# Editing a nanobody against Leptospira NosL

The target is the accessory protein NosL from Leptospira, and the sequence used here may be a single domain of it.

Target sequence: MWFKNFKLFLLFFTVVFYNCGEVKPETLSVGEMKCSHCSMSIVDMRFHTQLITYKGKRYHFDAIECSDQFTKQNQIKAKQIWMTNYLNTNEFLSKEKAIVVQSKKIRSPMGGGFAAFKNHEDAFPFQN

Starting nanobody (VHH): QLQLQESGPGLVKPSETLSLTCTVSGGSIGGTFSHWGWIRQPPGKGLEWIGDILPLFSANYNPSLENRVTISVDTSKNQFSLKLSSVTAADTAVYYCARQPPLSVEPLEFDVRGQGTLVTVSS

Co-folded model of the target and the binder:
């Protein structure tokens, strides 16, 4: 009845919280939704970004920089962020794996020039 | 490896503008998805976030300072700066420049920080 049983319950409790699964990205049709930050229709899917909160709310953006500004302005804690691969709009990249570059060669909807790439080799032509 | 170094006057007179520059080496301000920010620590107190900026976008400022603060970026010099106007003795602090990850709501979350520079506001 001692501290041994109490310590076991605490360890079990913390492990459960860390086992939440990845939330999968959604595919949008062109113009289906509006950006949650700037309210423009999401039409250039190369820049489509989506954010999922720990409560399961999903937000969509027409540009990577819109997701960043939205997060800062609304103090949103994101559980998952998916960025579209600039070179393959059928592929979503997690924030942790995406190589994000800013380049004047990239004409993003908001003019920030940010795009996500699968790896450094794909990003390299845009970094110069 | 990425390094940040603060520079500027260590003594500023009351009512004048505090002006600091952060020089970034071992990496680039432009071309990366990062916020560049300023924090300070007054004597005997905790860290205070001043503001941060994503290049090409508006800066985010601590509401308590926003009327007096300007943060700007010069990507050609690989530098960003702080101007804090109308200073008083309460603005005496160690000032740090820092890089912050994007998509964070935590103002004091940074992955690289400068060494800090003491700025004293005194007659």
């Amino acid at each position: 009845m001692w501290f041994k049983n109490f310590k076991l319950f605490l360890l079990f409790f913390t492990v459960v919280f860390y086992n939440c699964g990845e939330v999968k990205p959604e595919t949008l049709s062109v113009g289906e939704m509006k950006c949650s930050h700037c309210s423009m229709s999401i039409v250039d899917m190369r820049f489509h970004t989506q954010l999922i909160t720990y409560k399961g709310k999903r937000y969509h953006f027409d540009a990577i920089e819109c997701s960043d500004q939205f997060t800062k302005q609304n103090q949103i804690k994101a559980k998952q962020i998916w960025m579209t691969n600039y070179l393959n709009t059928n592929e979503f990249l997690s924030k942790e794996k995406a190589i994000v570059v800013q380049s004047k060669k990239i004409r993003s909807p908001m003019g920030g020039g940010f795009a996500a790439f699968k790896n450094h080799e794909d990003a390299f032509p845009f970094q110069n | 490896q990425l390094q940040l170094q603060e520079s500027g006057p260590g003594l500023v007179k009351p009512s004048e503008t505090l002006s600091l520059t952060c020089t970034v080496s071992g990496g680039s301000i432009g071309g990366t998805f990062s916020h560049w920010g300023w924090i300070r620590q007054p004597p005997g107190k905790g860290l205070e976030w001043i503001g941060d900026i994503l290049p090409l976008f508006s800066a985010n400022y601590n509401p308590s300072l926003e009327n007096r603060v300007t943060i700007s970026v010069d990507t050609s010099k690989n530098q960003f700066s702080l101007k804090l106007s109308s200073v008083t003795a309460a603005d005496t602090a160690v000032y740090y420049c820092a890089r912050q990850p994007p998509l964070s709501v935590e103002p004091l979350e940074f992955d690289v920080r400068g060494q800090g520079t003491l700025v004293t506001v005194s007659s």

The site centres on a target helix bearing Asp68 and Lys72, flanked by strands and loops that offer hydrophobic residues such as Ile76, Ile81 and Phe114. The nanobody meets it with all three binding loops, CDR1, CDR2 and CDR3. Numbering runs sequentially along each chain and follows no antibody scheme.

Each step makes one edit to the baseline, meaning the best design so far, and is compared with it. All structures and binding outcomes here come from computational prediction, and none has been measured.

## 1. Phe33Tyr

Q: The binder's Phe33, in CDR1, rests against the target's Ile64, Asp68, Val100 and Phe114. Does Phe33Tyr favour binding or disfavour it?

A: It strongly disfavours predicted binding, so Phe33 stays. The variant cannot be placed reliably on the target. Tyrosine adds only a hydroxyl, which is probably costly to bury among mostly hydrophobic neighbours.

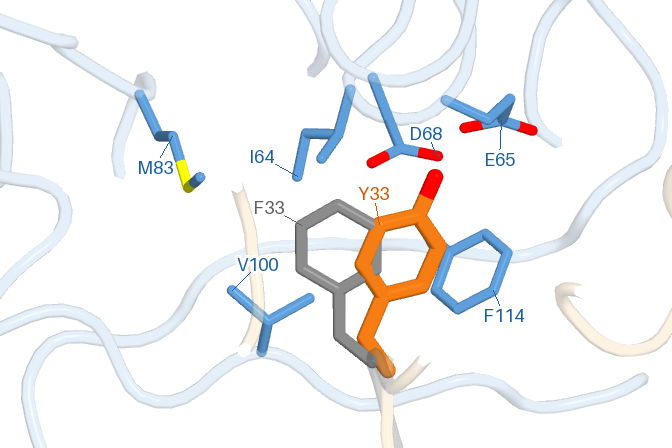
Phe33Tyr laid onto the earlier design's pose, with the old side chain gray, the new one orange and target residues, including Ile64, Asp68, Val100 and Phe114, blue. Throughout, dashed lines are the polar contacts of just the one model drawn; only those that persist from model to model count as bonds in the text.

## 2. His35Tyr

Q: His35 in CDR1 hydrogen-bonds to the target's Asp68 and lies against both Asp68 and Lys72. If His35Tyr goes into the binder, is the complex more or less stable?

A: Much less stable, as modelled, and the baseline stands. No dependable binding arrangement emerges. The longer tyrosine probably cannot reproduce histidine's hydrogen bond in the space beside the helix.

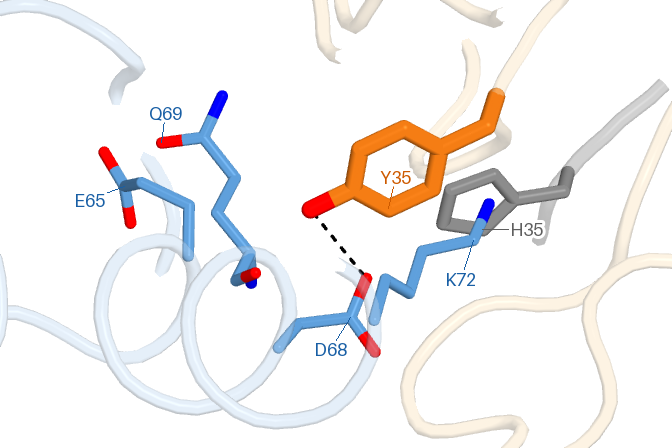
His35Tyr beside the target's Glu65, Asp68, Gln69 and Lys72.

## 3. Pro102Asn

Q: Pro102 in CDR3 only grazes the target's Asp68. Should the Pro102Asn variant bind worse than the baseline?

A: Yes, it is predicted to bind far worse, and the edit is dropped. Its position on the target becomes uncertain. So faint a contact does not explain the loss, but proline restricts the backbone and may hold CDR3 in shape.

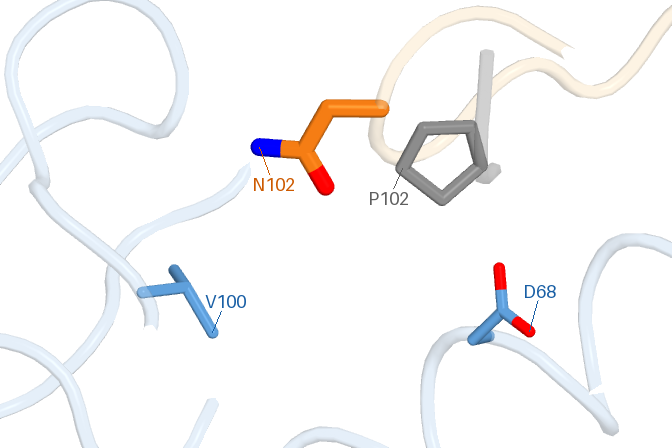
Pro102Asn with the target's Asp68 and Val100.

## 4. Leu54Ala

Q: Leu54 in CDR2 leans on the target's Phe114. Does Leu54Ala help binding or hinder it?

A: It greatly hinders computed binding, so Leu54 remains. There is no trustworthy complex to inspect. Alanine is probably too short to reach the aromatic ring, which would leave a gap in the hydrophobic packing.

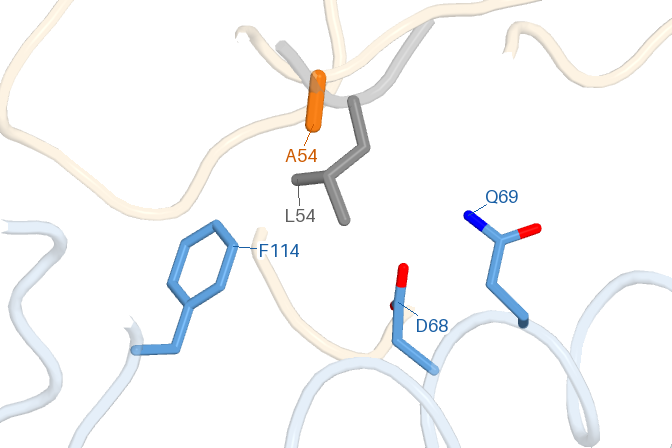
Leu54Ala near the target's Asp68, Gln69 and Phe114.

## 5. Leu56Tyr

Q: Leu56 in CDR2 makes only glancing contact with the target's Gln102 and Gly112. Would Leu56Tyr make the complex more or less stable?

A: Less stable, by prediction, and the baseline is unchanged. Tyr56 settles against the target's Gln102, and the binder's Val105 gains contact with the target's Thr71. These additions do not explain the decline, though a bulky ring may be awkward to accommodate in this part of the loop.

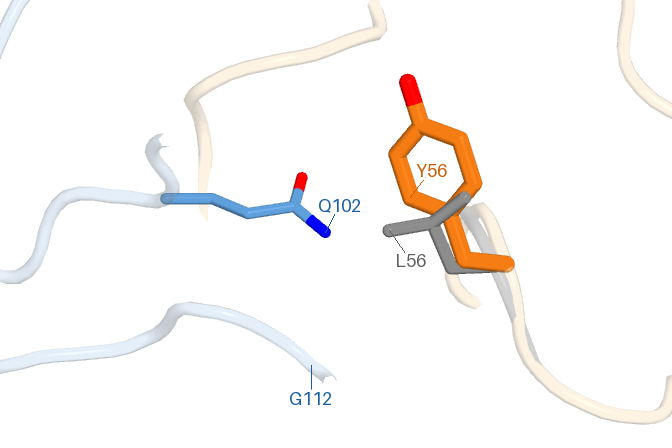
Leu56Tyr beside the target's Gln102 and Gly112.

## 6. Leu103Val

Q: Leu103 in CDR3 nestles among the target's Ser67, Asp68, Ile81 and Lys95, and its backbone hydrogen-bonds to Asp68. Should Leu103Val bind worse than the baseline?

A: Yes, far worse in the prediction, so it is set aside. The variant has no well-defined placement. Valine is hydrophobic too, but it is shorter and branches next to the backbone, so it probably leaves this pocket underfilled.

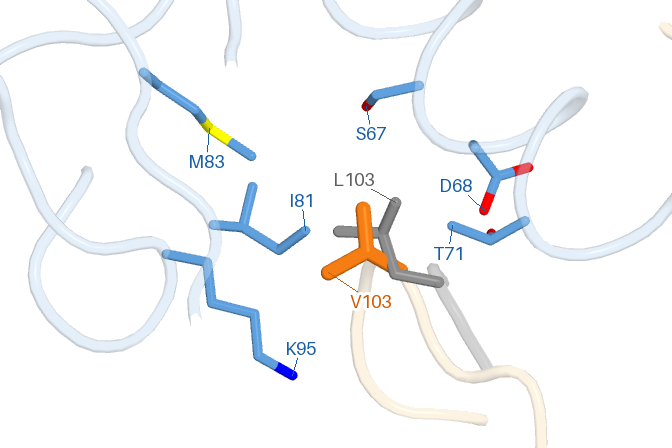
Leu103Val among target residues including Ser67, Asp68, Ile81 and Lys95.

## 7. His35Glu

Q: His35 in CDR1 touches the target's Lys72 and hydrogen-bonds to its Asp68. Does His35Glu favour binding or disfavour it?

A: It heavily disfavours modelled binding, and His35 is retained. No reliable complex is obtained. Glutamate could in principle pair with Lys72, but it probably replaces the hydrogen bond to Asp68 with repulsion between two negative charges.

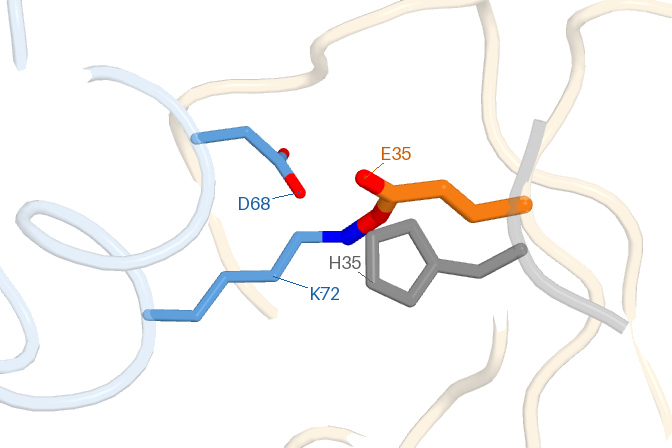
His35Glu with the target's Asp68 and Lys72.

## 8. Leu56Gly

Q: Leu56 in CDR2 just brushes the target's Gln102 and Gly112. With Leu56Gly in the binder, is the complex more or less stable?

A: More stable, as computed, and this variant becomes the baseline. Gly56 makes no lasting contact with the target, so the benefit appears indirect. Glycine may let CDR2 bend more comfortably, or simply remove unhelpful bulk, and either reading fits the poorer result with tyrosine.

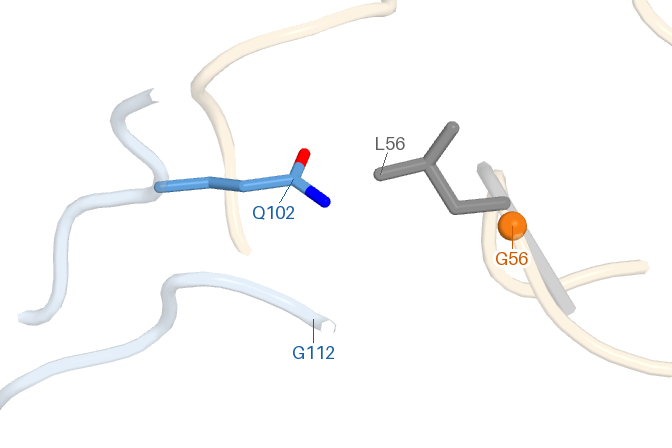
Leu56Gly near the target's Gln102 and Gly112.

## 9. Pro102His

Q: In the baseline, which now carries Gly56, Pro102 of CDR3 scarcely meets the target's Asp68. Should Pro102His weaken binding?

A: Yes, predicted binding is far weaker, and Pro102 stays. His102 skims the target's Lys95. The binder's Leu103 gains a backbone hydrogen bond to Lys95, and its Glu106 a salt bridge to the target's Lys77. However, binder residues Phe57 and Val105 lose contact with the target's Gly112 and Gln75, respectively. Such scattered changes suggest that removing proline shifts the loop and disturbs the wider fit.

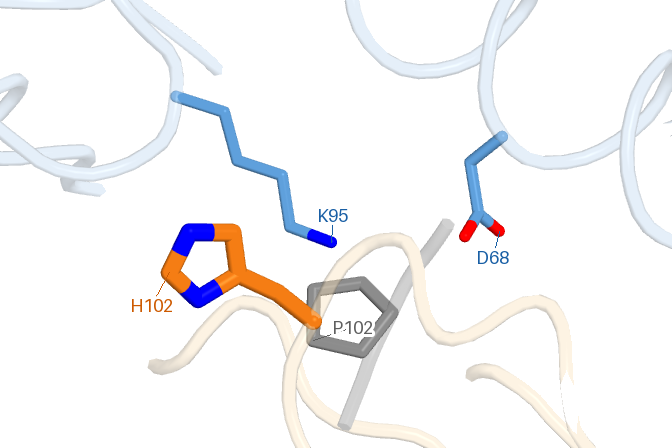
Pro102His with the target's Asp68 and Lys95.

## 10. Leu103Lys

Q: Leu103 in CDR3 contacts the target's Ser67, Asp68, Ile81 and Lys95. Does Leu103Lys work for binding or against it?

A: Strongly against it, according to the prediction, so the baseline holds. Where the variant sits is unclear. Although Asp68 offers an opposite charge, lysine would probably put its positive tip near hydrophobic Ile81 and the similarly charged Lys95.

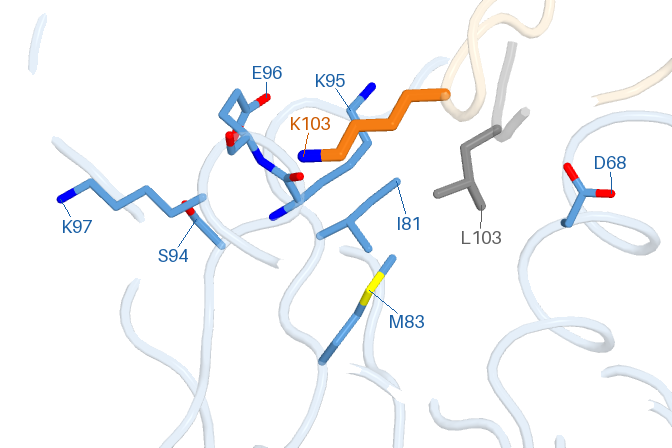
Leu103Lys laid onto the earlier design's pose, with target residues including Asp68, Ile81, Met83 and Lys95.

## 11. Leu103Pro

Q: Besides occupying that pocket, the binder's Leu103 makes a backbone hydrogen bond to the target's Asp68. Would Leu103Pro leave the complex more or less stable?

A: Far less stable, as modelled, and the edit is discarded. No convincing bound arrangement appears. Proline has no backbone amide hydrogen to donate and little reach, so it may forfeit both the hydrogen bond and the packing.

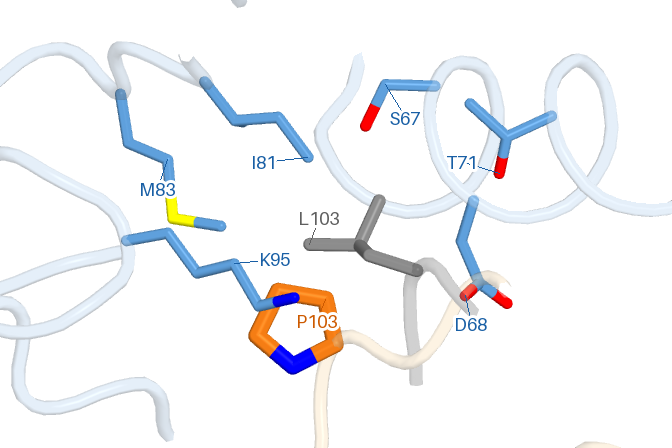
Leu103Pro among target residues including Ser67, Asp68, Ile81 and Lys95.

## 12. Gly31Ala

Q: Gly31 in CDR1 hydrogen-bonds, backbone to backbone, with the target's Gln102. Should the Gly31Ala variant bind worse than the baseline?

A: Yes, it is expected to bind worse, so Gly31 remains. Ala31 loses the hydrogen bonding and only grazes the target's Val101 and Gln102. The added methyl group probably obstructs the close approach, or the backbone shape, needed to pair with this strand.

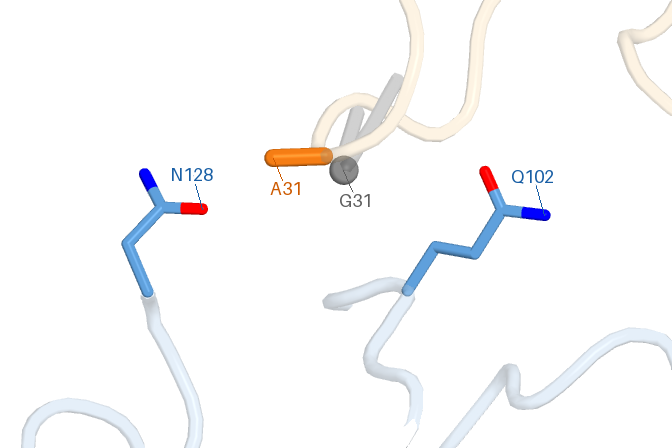
Gly31Ala near the target's Gln102 and Asn128.

## 13. His35Thr

Q: His35 in CDR1 lies across the target's Asp68 and Lys72, with a hydrogen bond to the former. Does His35Thr favour binding or disfavour it?

A: It sharply disfavours predicted binding, and the baseline is kept. The variant cannot be positioned with confidence, and threonine is probably too short to reach Asp68. With larger, acidic and smaller replacements all faring badly, this spot seems to need histidine's combination of shape and hydrogen bonding.

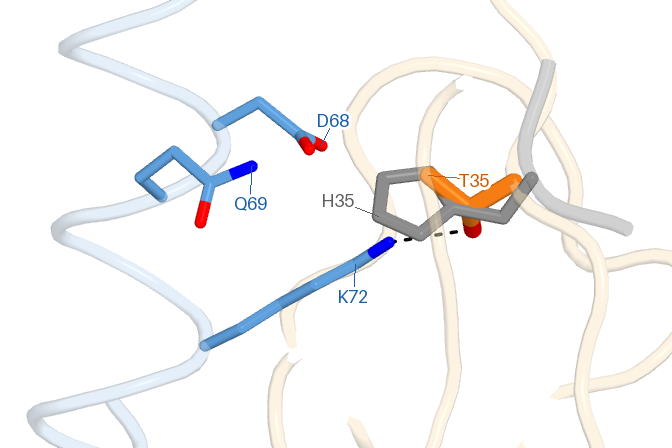
His35Thr beside the target's Asp68, Gln69 and Lys72.

## 14. Leu103Trp

Q: Leu103 in CDR3 sits against the target's Ser67, Asp68, Ile81 and Lys95. If Leu103Trp goes in, is the complex more or less stable?

A: More stable in the prediction, and Trp103 joins Gly56 in the baseline. Tryptophan keeps those contacts and the backbone hydrogen bond to Asp68, while reaching the target's Met83 and hydrogen-bonding to Ser67. Its broad, uncharged ring probably fills the pocket more fully, with the ring NH available for a polar partner. Valine, lysine and proline offer no such combination.

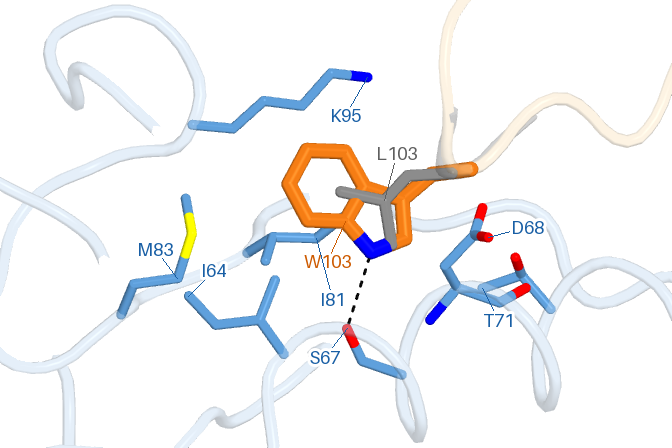
Leu103Trp among target residues including Ser67, Asp68, Ile81, Met83 and Lys95.

## 15. Ser104Glu

Q: Ser104 in CDR3 lightly touches the target's Lys72. Should Ser104Glu bind worse than the new baseline?

A: No, its predicted binding is about the same, and the baseline keeps Ser104. Glu104 forms a backbone hydrogen bond with Lys72, while the binder's Trp103 loses its packing against the target's Ser67. The changes may offset each other, and no salt bridge appears despite the opposite charges.

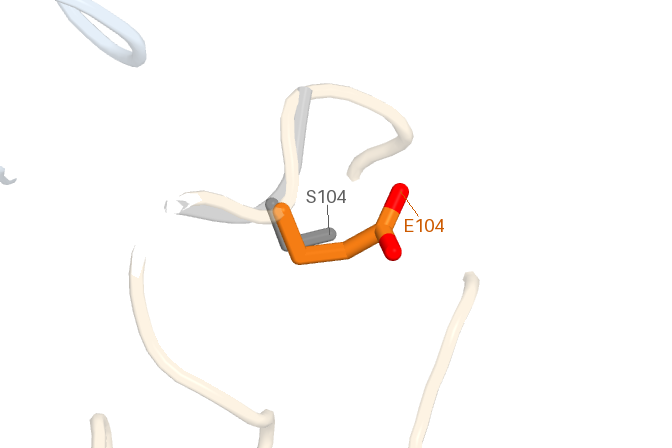
Ser104Glu, with no target residue close enough to be drawn.

## 16. Pro102Met

Q: Pro102 in CDR3 has only marginal contact with the target's Asp68. Does Pro102Met help binding or hinder it?

A: It hinders modelled binding and is not carried forward. Met102 presses against Asp68, but the binder's Phe33 loses its own contact with that residue. As with asparagine and histidine, giving up proline's constraint on the loop probably costs more than the new side chain returns.

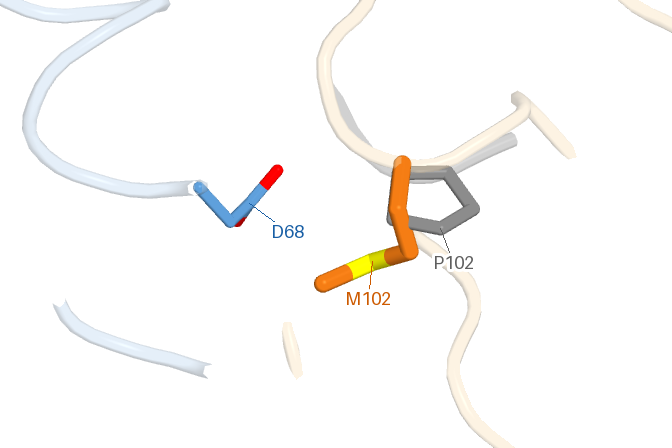
Pro102Met beside the target's Asp68.

## 17. Ser104Arg

Q: Ser104 in CDR3 lies just within reach of the target's Lys72. Would Ser104Arg make the complex more or less stable?

A: Less stable, as computed, so Ser104 stays. Arg104 brings a positive charge close to Lys72, and the binder's Gln100 loses its hydrogen bond to that lysine. Repulsion is a likely cause, consistent with glutamate being tolerated here.

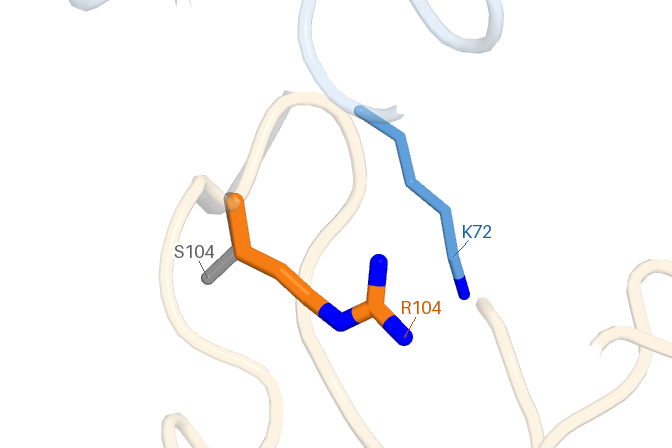
Ser104Arg near the target's Lys72.

## 18. Val105Pro

Q: Val105 in CDR3 rests on the target loop formed by Gln75, Ile76 and Lys77. Should the Val105Pro variant bind worse than the baseline?

A: No, it is predicted to bind better, and it becomes the baseline. Pro105 touches the same residues. In CDR2, Phe57 exchanges contact with the target's Gly112 for contact with its Gln69 and Met110, and the binder's Ser58 gains a hydrogen bond to Gln69. Proline may stiffen CDR3 in a shape that seats the whole binder better.

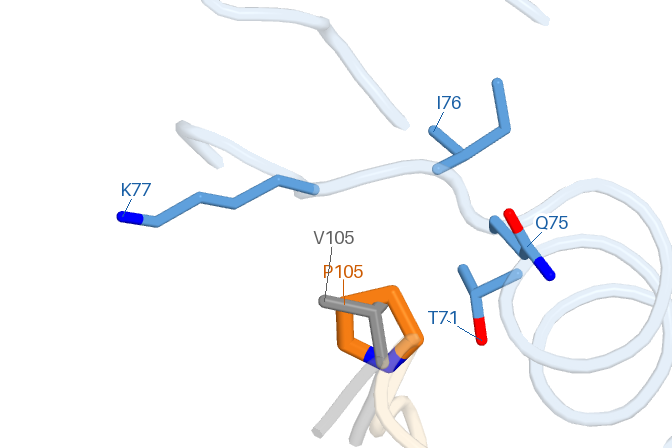
Val105Pro with the target's Thr71, Gln75, Ile76 and Lys77.

## The resulting design

The best design in the series carries Leu56Gly + Leu103Trp + Val105Pro. It is predicted to bind far better than the start, and its interface is modelled with confidence.

Final sequence: QLQLQESGPGLVKPSETLSLTCTVSGGSIGGTFSHWGWIRQPPGKGLEWIGDILPGFSANYNPSLENRVTISVDTSKNQFSLKLSSVTAADTAVYYCARQPPWSPEPLEFDVRGQGTLVTVSS

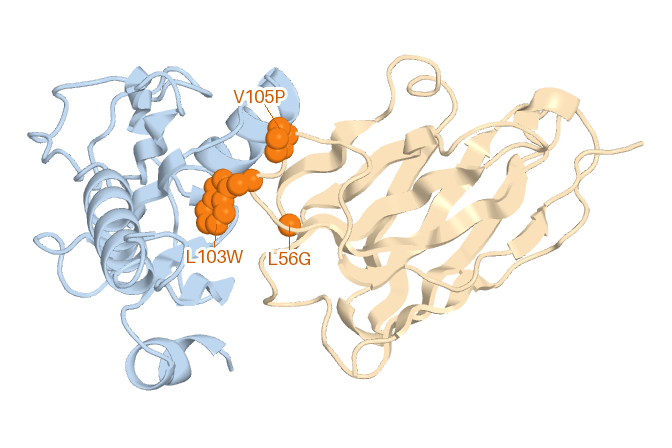
The whole final complex, with the target pale blue, the binder pale orange and the side chains that differ from the start as orange spheres.

## What this target wants from a binder

Along the target's helix, the predictions favour precisely placed polar partners. The binder's His35 hydrogen-bonds to Asp68 and tolerates none of the replacements tried. In the final model, the binder's Asp52 also forms a salt bridge with the target's Lys72, and its Ser58 and Asn60 hydrogen-bond to the target's Gln69, although no step tests those positions.

Beside the helix, they favour substantial hydrophobic side chains: phenylalanine at binder position 33 and leucine at 54 against the target's Phe114, and tryptophan at 103 against its Ile81 and Met83. Loop shape appears to matter as well, with glycine preferred at binder positions 31 and 56 and proline at 102 and 105.

In the binder, the predictions argue against a hydroxyl on the ring at 33, shortened side chains at 54 or 103, proline at 103, a bulky ring at 56, and positive charge at 103 or 104, near the target's lysines. They also caution against judging an edit by its contacts alone, since a variant can gain contacts and still be predicted to bind worse.